# A nanobody against a Halobacteriales Roadblock/LAMTOR2 domain

The binder covers a largely helical surface of the target, a Roadblock/LAMTOR2 domain-containing protein from Halobacteriales. Along this surface an acidic stretch gives way to a hydrophobic patch of valine and leucines, with a short, arginine-rich segment alongside. The binder is a nanobody of 115 residues. All structures and binding outcomes described here come from computation, and none has been measured.

Target sequence, possibly one domain of the full protein: MDDRIETLVDLLESQAGDGLRGVFYGDFRERDYAIAHASEDALEGYEPGHVDEVVDEVVLDVLSADRKEALHDPVGPLRCTVEVYDDGVNVIVLGYEDAPTIFVGLDGDVSNVTPVLEAVQETLA

Starting nanobody: QVQLVESGGGLVQAGGSLRLSCAASGFTFSSASMYWYRQAPGKEREWVAAIFKPGDRIEYADSVKGRFTISRDNAKNTVYLQMNSLKPEDTAVYYCYVSYGGSYWGQGTQVTVSA

Predicted complex (target, then binder):
Amino acid sequence: MDDRIETLVDLLESQAGDGLRGVFYGDFRERDYAIAHASEDALEGYEPGHVDEVVDEVVLDVLSADRKEALHDPVGPLRCTVEVYDDGVNVIVLGYEDAPTIFVGLDGDVSNVTPVLEAVQETLA
Amino acid sequence: QVQLVESGGGLVQAGGSLRLSCAASGFTFSSASMYWYRQAPGKEREWVAAIFKPGDRIEYADSVKGRFTISRDNAKNTVYLQMNSLKPEDTAVYYCYVSYGGSYWGQGTQVTVSA
């Protein structure tokens, strides 16, 4: 697992550069997660406890995924959710077999979304 | 300083009920998501229920859905877990949890359900 995450981070850094703010992975609902990447600018914006509050949002997304899949059953499992903000993009990756949930924080350049989704599929599918 | 103190645990026969309380202090309770976790002997800790902010959205683990009810009382800074139709597999130490500038766990309260 960690080798695939390291490969993913390397690929994301190559594609998004300074636009890659953070990568967290693990079992967020159980509070068993690790930080795989955090840019210096992201660390300035995140006080020591702020990561745990971001994790709360990921937990809610993970819990919501089952309901969304049931509602949209014909299209298959939910793989990613993408949240676009004025100054940032969050990508939450879930539903890949034998892979943990992954949070990817990006700057507001939405052109990074497709490369991130492709990198995820290349490393975890 | 954030403090969480659980109470209300005890011994109960299968099919019985217990109500757990978690008294909170040291943070703005009314704006924080509150969680219950449990840990049975020899097993890893597992999530049980949560009440999220904003909007007080409530979620339960599948194993307790329909039997347990989480609620909160902002006037008393307390979150509750009403546990009905208890089963021996519900036996565990139950923990209250909050993230608020950090991760904070209570000391836990023991629930034992006899056959």

Residues are numbered sequentially along each chain, without an antibody numbering scheme. In the starting model, CDR3 lies against the target's D52, E53 and D56, and CDR2 covers its V59, L60, L63 and S64. The binder's Y35, Y37, W47 and Y97 meet the target's R29, E30 and R31. Every substitution is in the binder, and each mutant is built on and compared with the current lead, which is initially the starting design.

## The centre of the interface and its margins

Computed for S103N: much weaker binding to the target. In the current lead, this CDR3 serine hydrogen-bonds to the target's D52 through both its backbone and its side chain. Asparagine can also donate hydrogen bonds, but its longer amide may not fit the same geometry. The mutant has no reliable pose from which to check this.

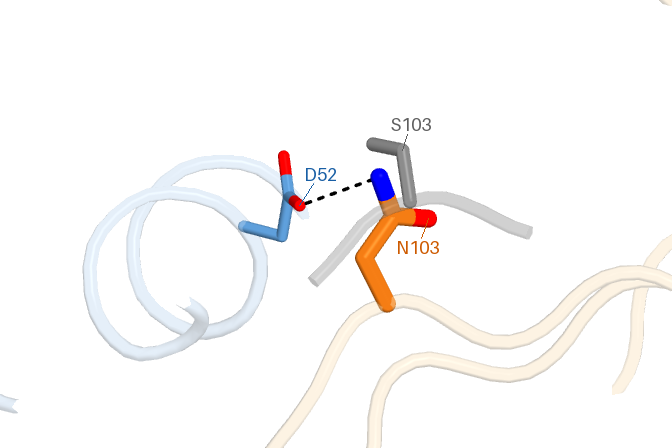
S103N beside the target's D52, with the old side chain in gray, the new one in orange and target residues in blue. Here and below, any dashes link polar atoms that lie close in one sampled model; the text goes by what most predictions agree on, which may be fewer bonds.

Judged against the current lead, Y35R confers greatly diminished predicted binding. The CDR1 tyrosine hydrogen-bonds to the target's R31 and D56 and rests against the latter. Arginine might pair with the aspartate, but it gives up the ring and brings positive charge near R31. Either could explain the loss, although the mutant cannot be placed with confidence.

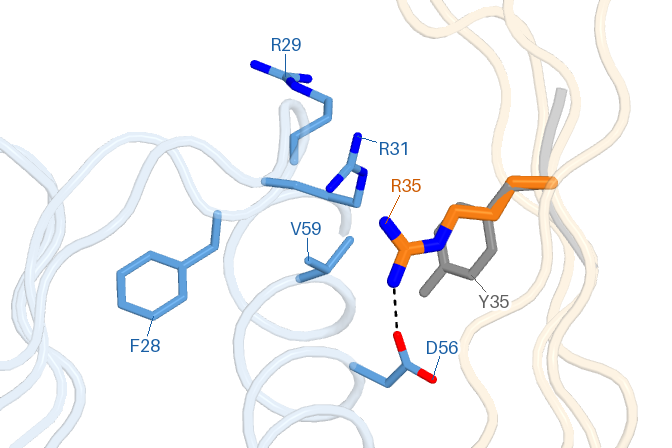
Y35R with the target's F28, R29, R31, D56 and V59.

In the F52Y mutant, modelled recognition of the target is far poorer than in the current lead. The CDR2 phenylalanine lies on the target's V59, L60 and L63, and the mutant's pose is unresolved. Since tyrosine adds only a hydroxyl, the likely inference is that this hydrophobic site has no room, or no polar partner, for a group at the tip of the ring.

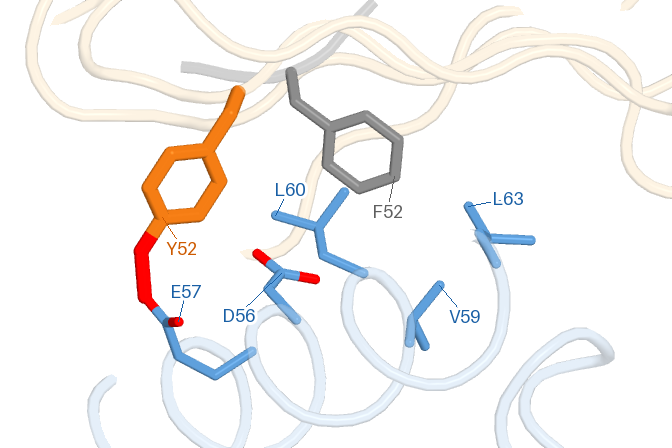
F52Y with the target's D56, E57, V59, L60 and L63.

## CDR3 and the acidic stretch

With G102L introduced, the predicted affinity of the binder falls. The glycine only grazes the target's G49 and D52, and the leucine mutant yields no dependable pose. Glycine permits close approach and unusual backbone angles, and a bulky side chain may deny the loop one or both.

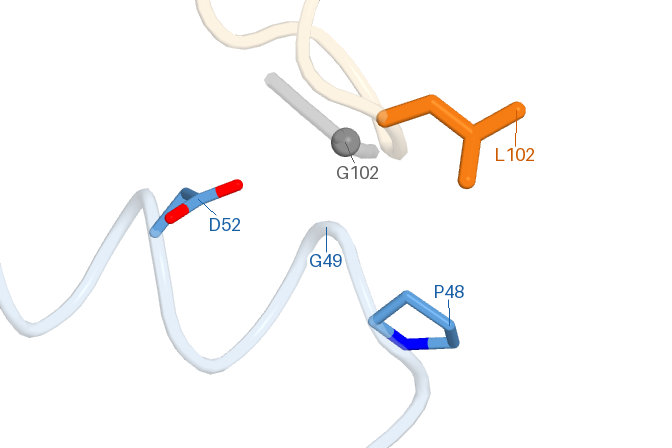
G102L with the target's P48, G49 and D52.

The computed grip of the S99R mutant on the target loosens sharply. The CDR3 serine sits against the target's D52 and hydrogen-bonds to D56. Arginine would complement these acids in charge, yet no convincing pose emerges. A long side chain probably cannot be housed where the loop runs so close to the helix.

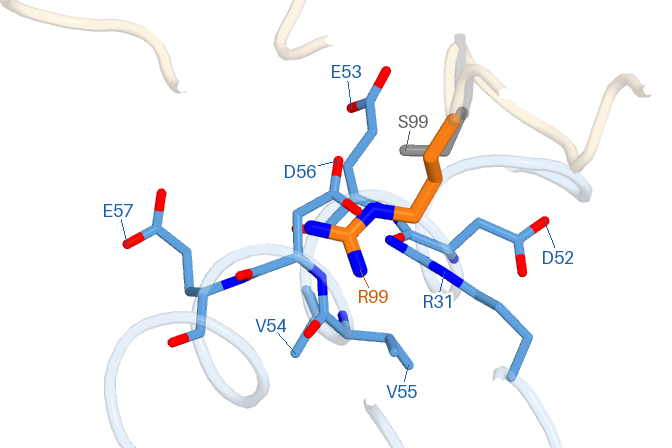
S99R, laid onto the earlier design's pose, with the target's R31, D52, E53 and D56 among the residues drawn.

For E59F, S99R and G102R together, the calculation gives much weaker binding. In the current lead, the binder's E59 in CDR2 touches the target's L63, while S99 and G102 lie by D52. The mutant's own contacts are uncertain. S99R is heavily penalized alone and could account for the result, so little can be learned about its companions.

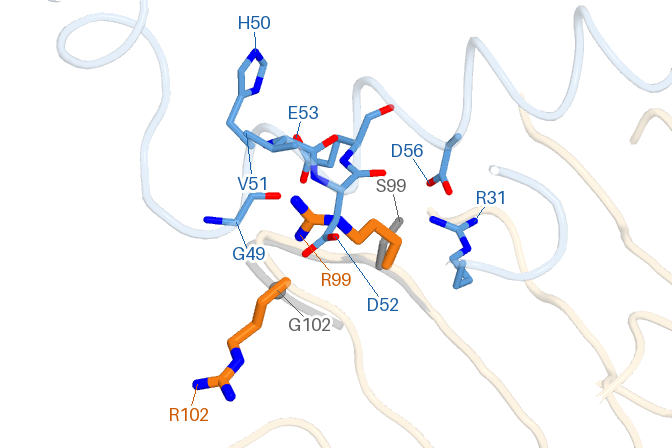
S99R and G102R, laid onto the earlier design's pose, with the target's R31, G49, D52, E53 and D56 among the residues drawn.

Relative to the current lead, Y100R confers essentially no change in predicted binding. The CDR3 tyrosine scarcely reaches the target's E53, whereas arginine forms a salt bridge with it. An exposed ion pair often gains little over the hydration it replaces, which may be the case here. The starting design remains the lead.

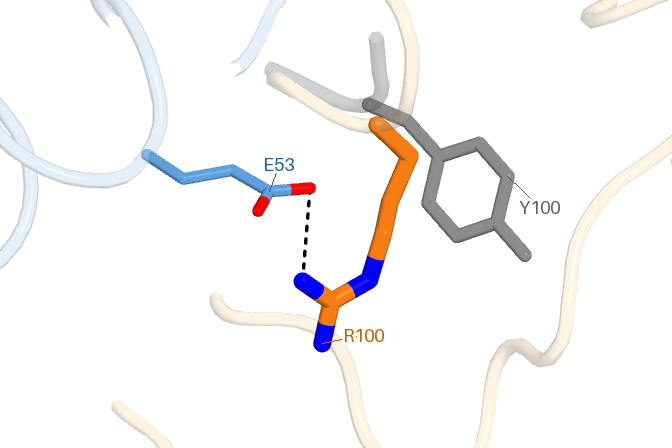
Y100R with the target's E53.

## The two ends of the helical face

In the E59Y mutant, predicted recognition of the target is improved. Glutamate touches only the target's L63, while tyrosine spreads over L60, L63 and S64. An aromatic ring plausibly suits this leucine-rich surface better than a carboxylate does. The binder's R57 also loses both its hydrogen bond to S64 and its proximity to the like-charged R67 of the target, which may contribute. E59Y is carried forward into the new lead.

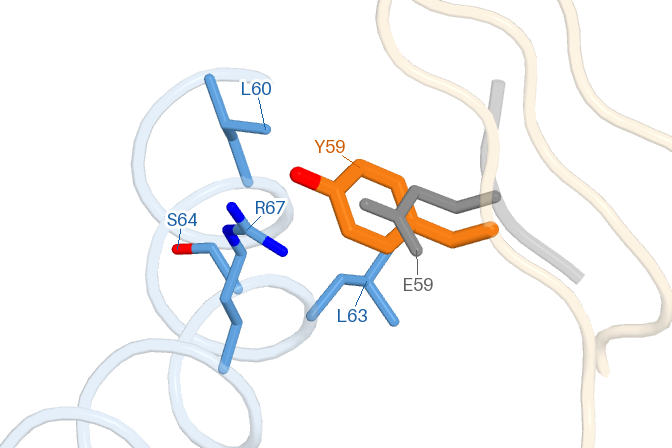
E59Y with the target's L60, L63, S64 and R67.

With S99Y introduced, the computed affinity drops steeply. The serine's close fit against the target's D52 and D56 gives way to a complex with no trustworthy pose. Tyrosine retains a hydroxyl and arginine offers a complementary charge, yet both are heavily penalized, which points to size as the constraint.

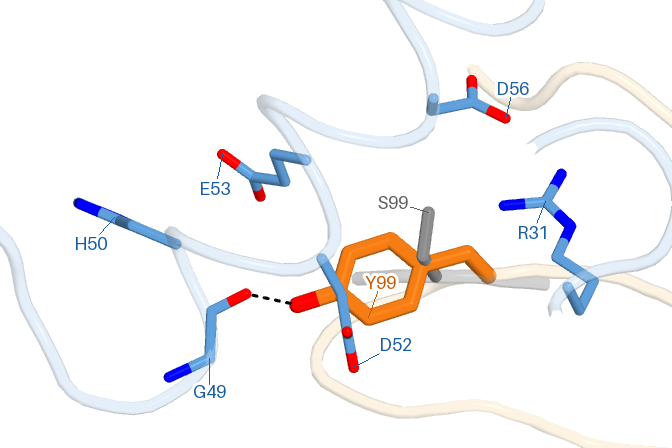
S99Y with the target's R31, G49, H50, D52, E53 and D56.

The modelled grip of the S103H mutant is much looser than that of the current lead. Histidine hydrogen-bonds to the target's D52 through its side chain, but the backbone bond made by serine is absent. Together with S103N, this suggests that hydrogen-bonding ability is insufficient, and that the residue must also be small enough to let the loop sit close.

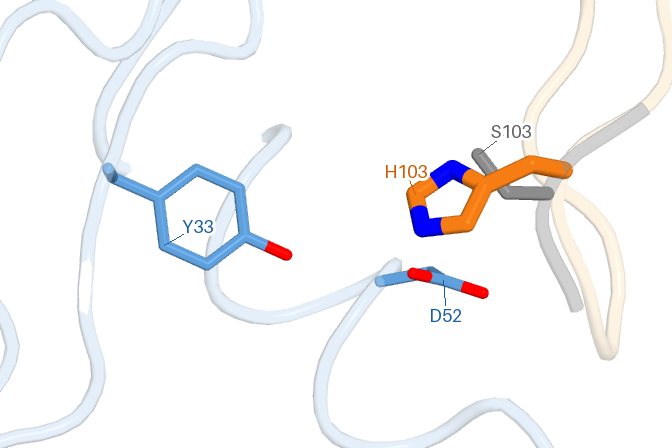
S103H with the target's Y33 and D52.

## CDR2 and the hydrophobic patch

Computed for R57I: tighter binding to the target. The CDR2 arginine leans on the target's L60, whereas isoleucine makes no persistent contact, and the binder's Y35 also loses touch with the target's V59. The contacts therefore do not explain the gain. Removing a flexible, charged side chain from beside a leucine may help, as may an effect on the loop itself. R57I joins E59Y in the lead.

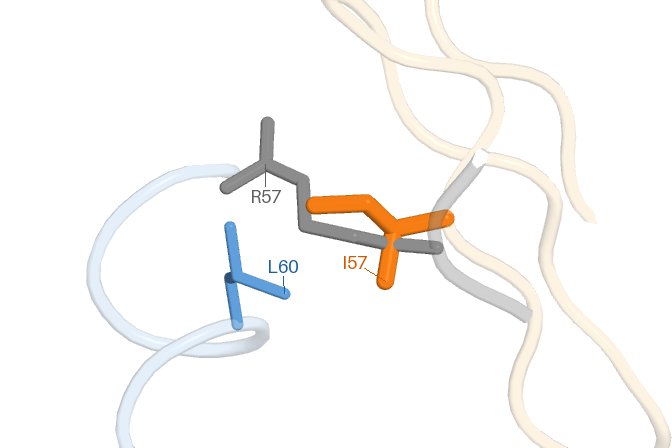
R57I with the target's L60.

Judged against the current lead, F52H leaves predicted binding about the same. Histidine keeps L60 but releases the target's V59 and L63, while the binder's Y35 gains contact with V59 and L60. The binder's Y59 leaves L60, and S99 trades its packing on D52 and its bond to D56 for a bond to the D52 backbone. These gains and losses appear to balance, and the lead retains phenylalanine.

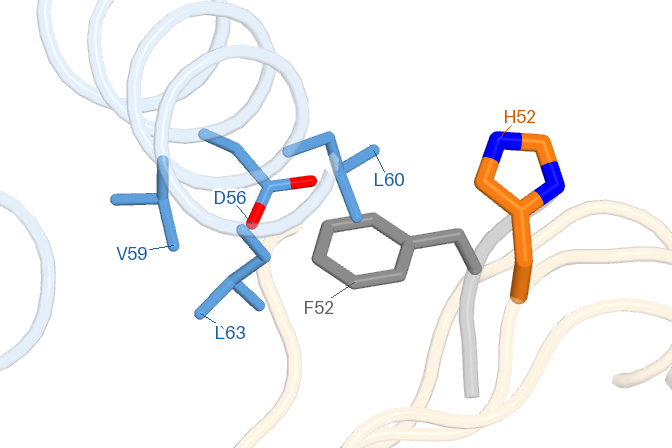
F52H with the target's D56, V59, L60 and L63.

In the Y59M mutant, computed recognition is poorer than in the current lead. Methionine still touches the target's L63 and S64 but not L60, which the binder's I57 now reaches. In CDR3, S103 loses its backbone bond to the target's D52. A flexible chain may support this end of the interface less well than a rigid ring.

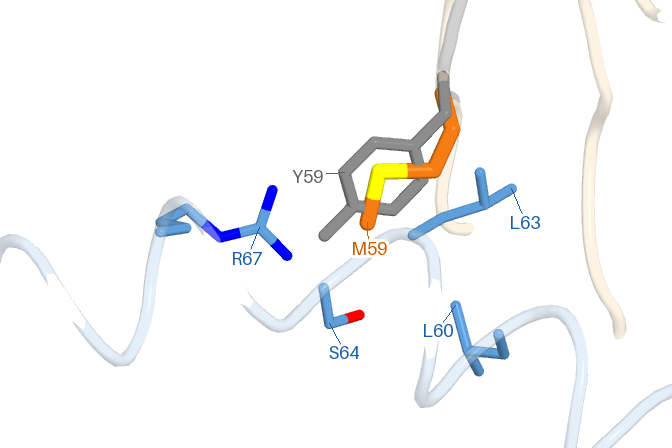
Y59M with the target's L60, L63, S64 and R67.

With F52I introduced, the predicted affinity declines. Isoleucine holds the target's L63 but gives up V59 and L60. The binder's Y35, which compensates in the histidine mutant, instead loses its packing on R31 and D56 and its hydrogen bond to D56. Hydrophobicity alone thus seems inadequate at position 52, where the results favor a flat ring no longer than that of phenylalanine.

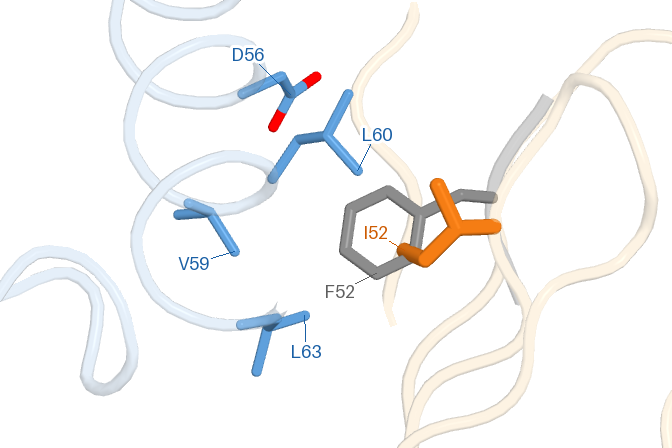
F52I with the target's D56, V59, L60 and L63.

## The contact with R31

The predicted grip of the Y97W mutant slackens greatly. The CDR3 tyrosine both lies against the target's R31 and hydrogen-bonds to it, whereas tryptophan preserves only the packing. The indole has no counterpart to the hydroxyl that can accept a bond from arginine. That loss, perhaps with the added bulk, is the likely cause.

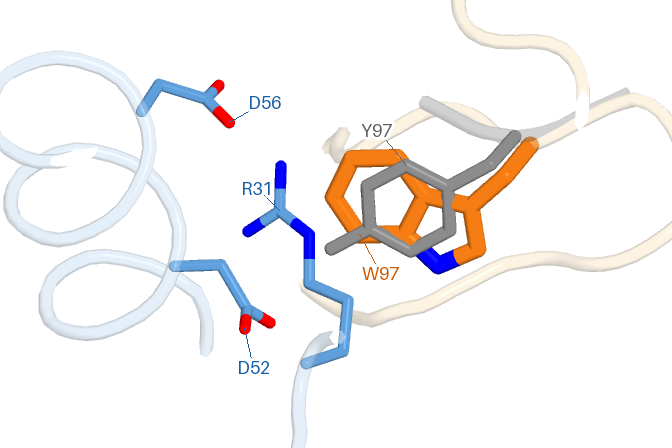
Y97W with the target's R31, D52 and D56.

## The CDR2 loop and its flank

For F52H, P54N and I58P together, the calculation gives tighter binding. Histidine again touches only the target's L60, and positions 54 and 58 make no lasting contact before or after substitution. The binder's S33 now reaches L60, and Y35 gains V59 and L60. As with F52H alone, Y59 leaves L60, and S99 loses its packing on D52 and its bond to D56.

Because F52H alone is neutral, the gain appears to need at least one of the other substitutions, but no mutant separates them. Removing one proline and adding another may alter the loop's preferred shape. All three enter the lead.

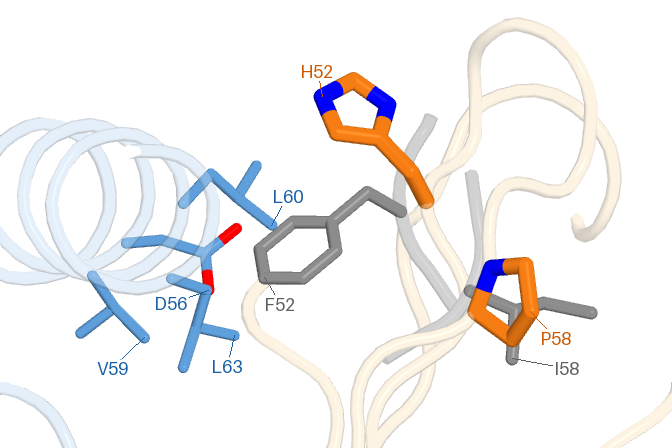
F52H and I58P with the target's D56, V59, L60 and L63.

Against this lead, Y59F confers no appreciable change in predicted binding. Tyrosine touches the target's L63 and S64, and phenylalanine only L63. The hydroxyl therefore seems dispensable. Since methionine fares worse despite reaching both residues, the ring is probably what counts. The lead keeps tyrosine.

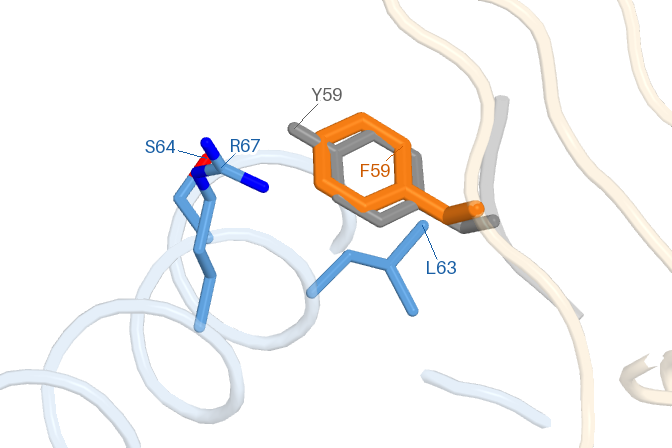
Y59F with the target's L63, S64 and R67.

## What the surface asks of a binder

The best design carries F52H, P54N, R57I, I58P and E59Y, all in CDR2. It is predicted to bind far better than the starting nanobody, and its interface is modelled with moderate confidence.

Final sequence: QVQLVESGGGLVQAGGSLRLSCAASGFTFSSASMYWYRQAPGKEREWVAAIHKNGDIPYYADSVKGRFTISRDNAKNTVYLQMNSLKPEDTAVYYCYVSYGGSYWGQGTQVTVSA

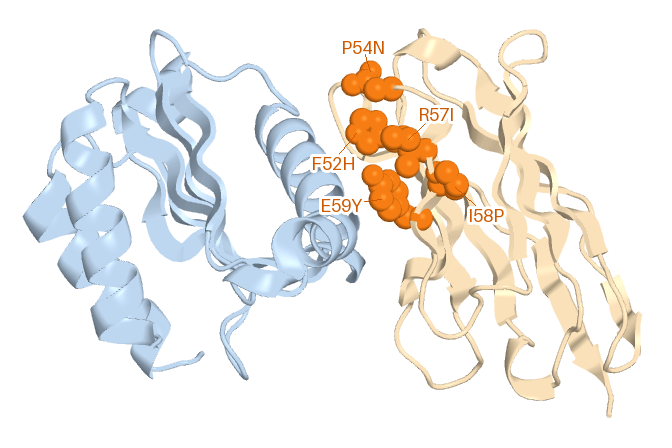
The final complex, with the target in pale blue, the binder in pale orange and the side chains that differ from the start as orange spheres.

Around the target's R31, the predictions favor tyrosines that both pack and hydrogen-bond. The binder's Y35 and Y97 do this, and Y35 also reaches D56, V59 and L60. The framework residues Y37 and W47 contribute contacts in the R29 to R31 segment, although neither is tested by substitution.

Along the acidic stretch, the predictions favor a compact CDR3, with serine at 99 and 103 and glycine at 102. The backbone of Y100 and G101 bonds to the target's E53, and position 100 accepts tyrosine or arginine. The binder's K53, also untested, forms a salt bridge with the target's E57.

Over the hydrophobic patch, they favor phenylalanine or histidine at 52, an aromatic ring at 59 and isoleucine over arginine at 57, with N54 and P58 supported only in combination with H52. They disfavor larger residues at 99, 102 and 103, even positively charged ones facing the target's acids, as well as arginine at 35, tryptophan at 97, tyrosine or isoleucine at 52, and glutamate or methionine at 59.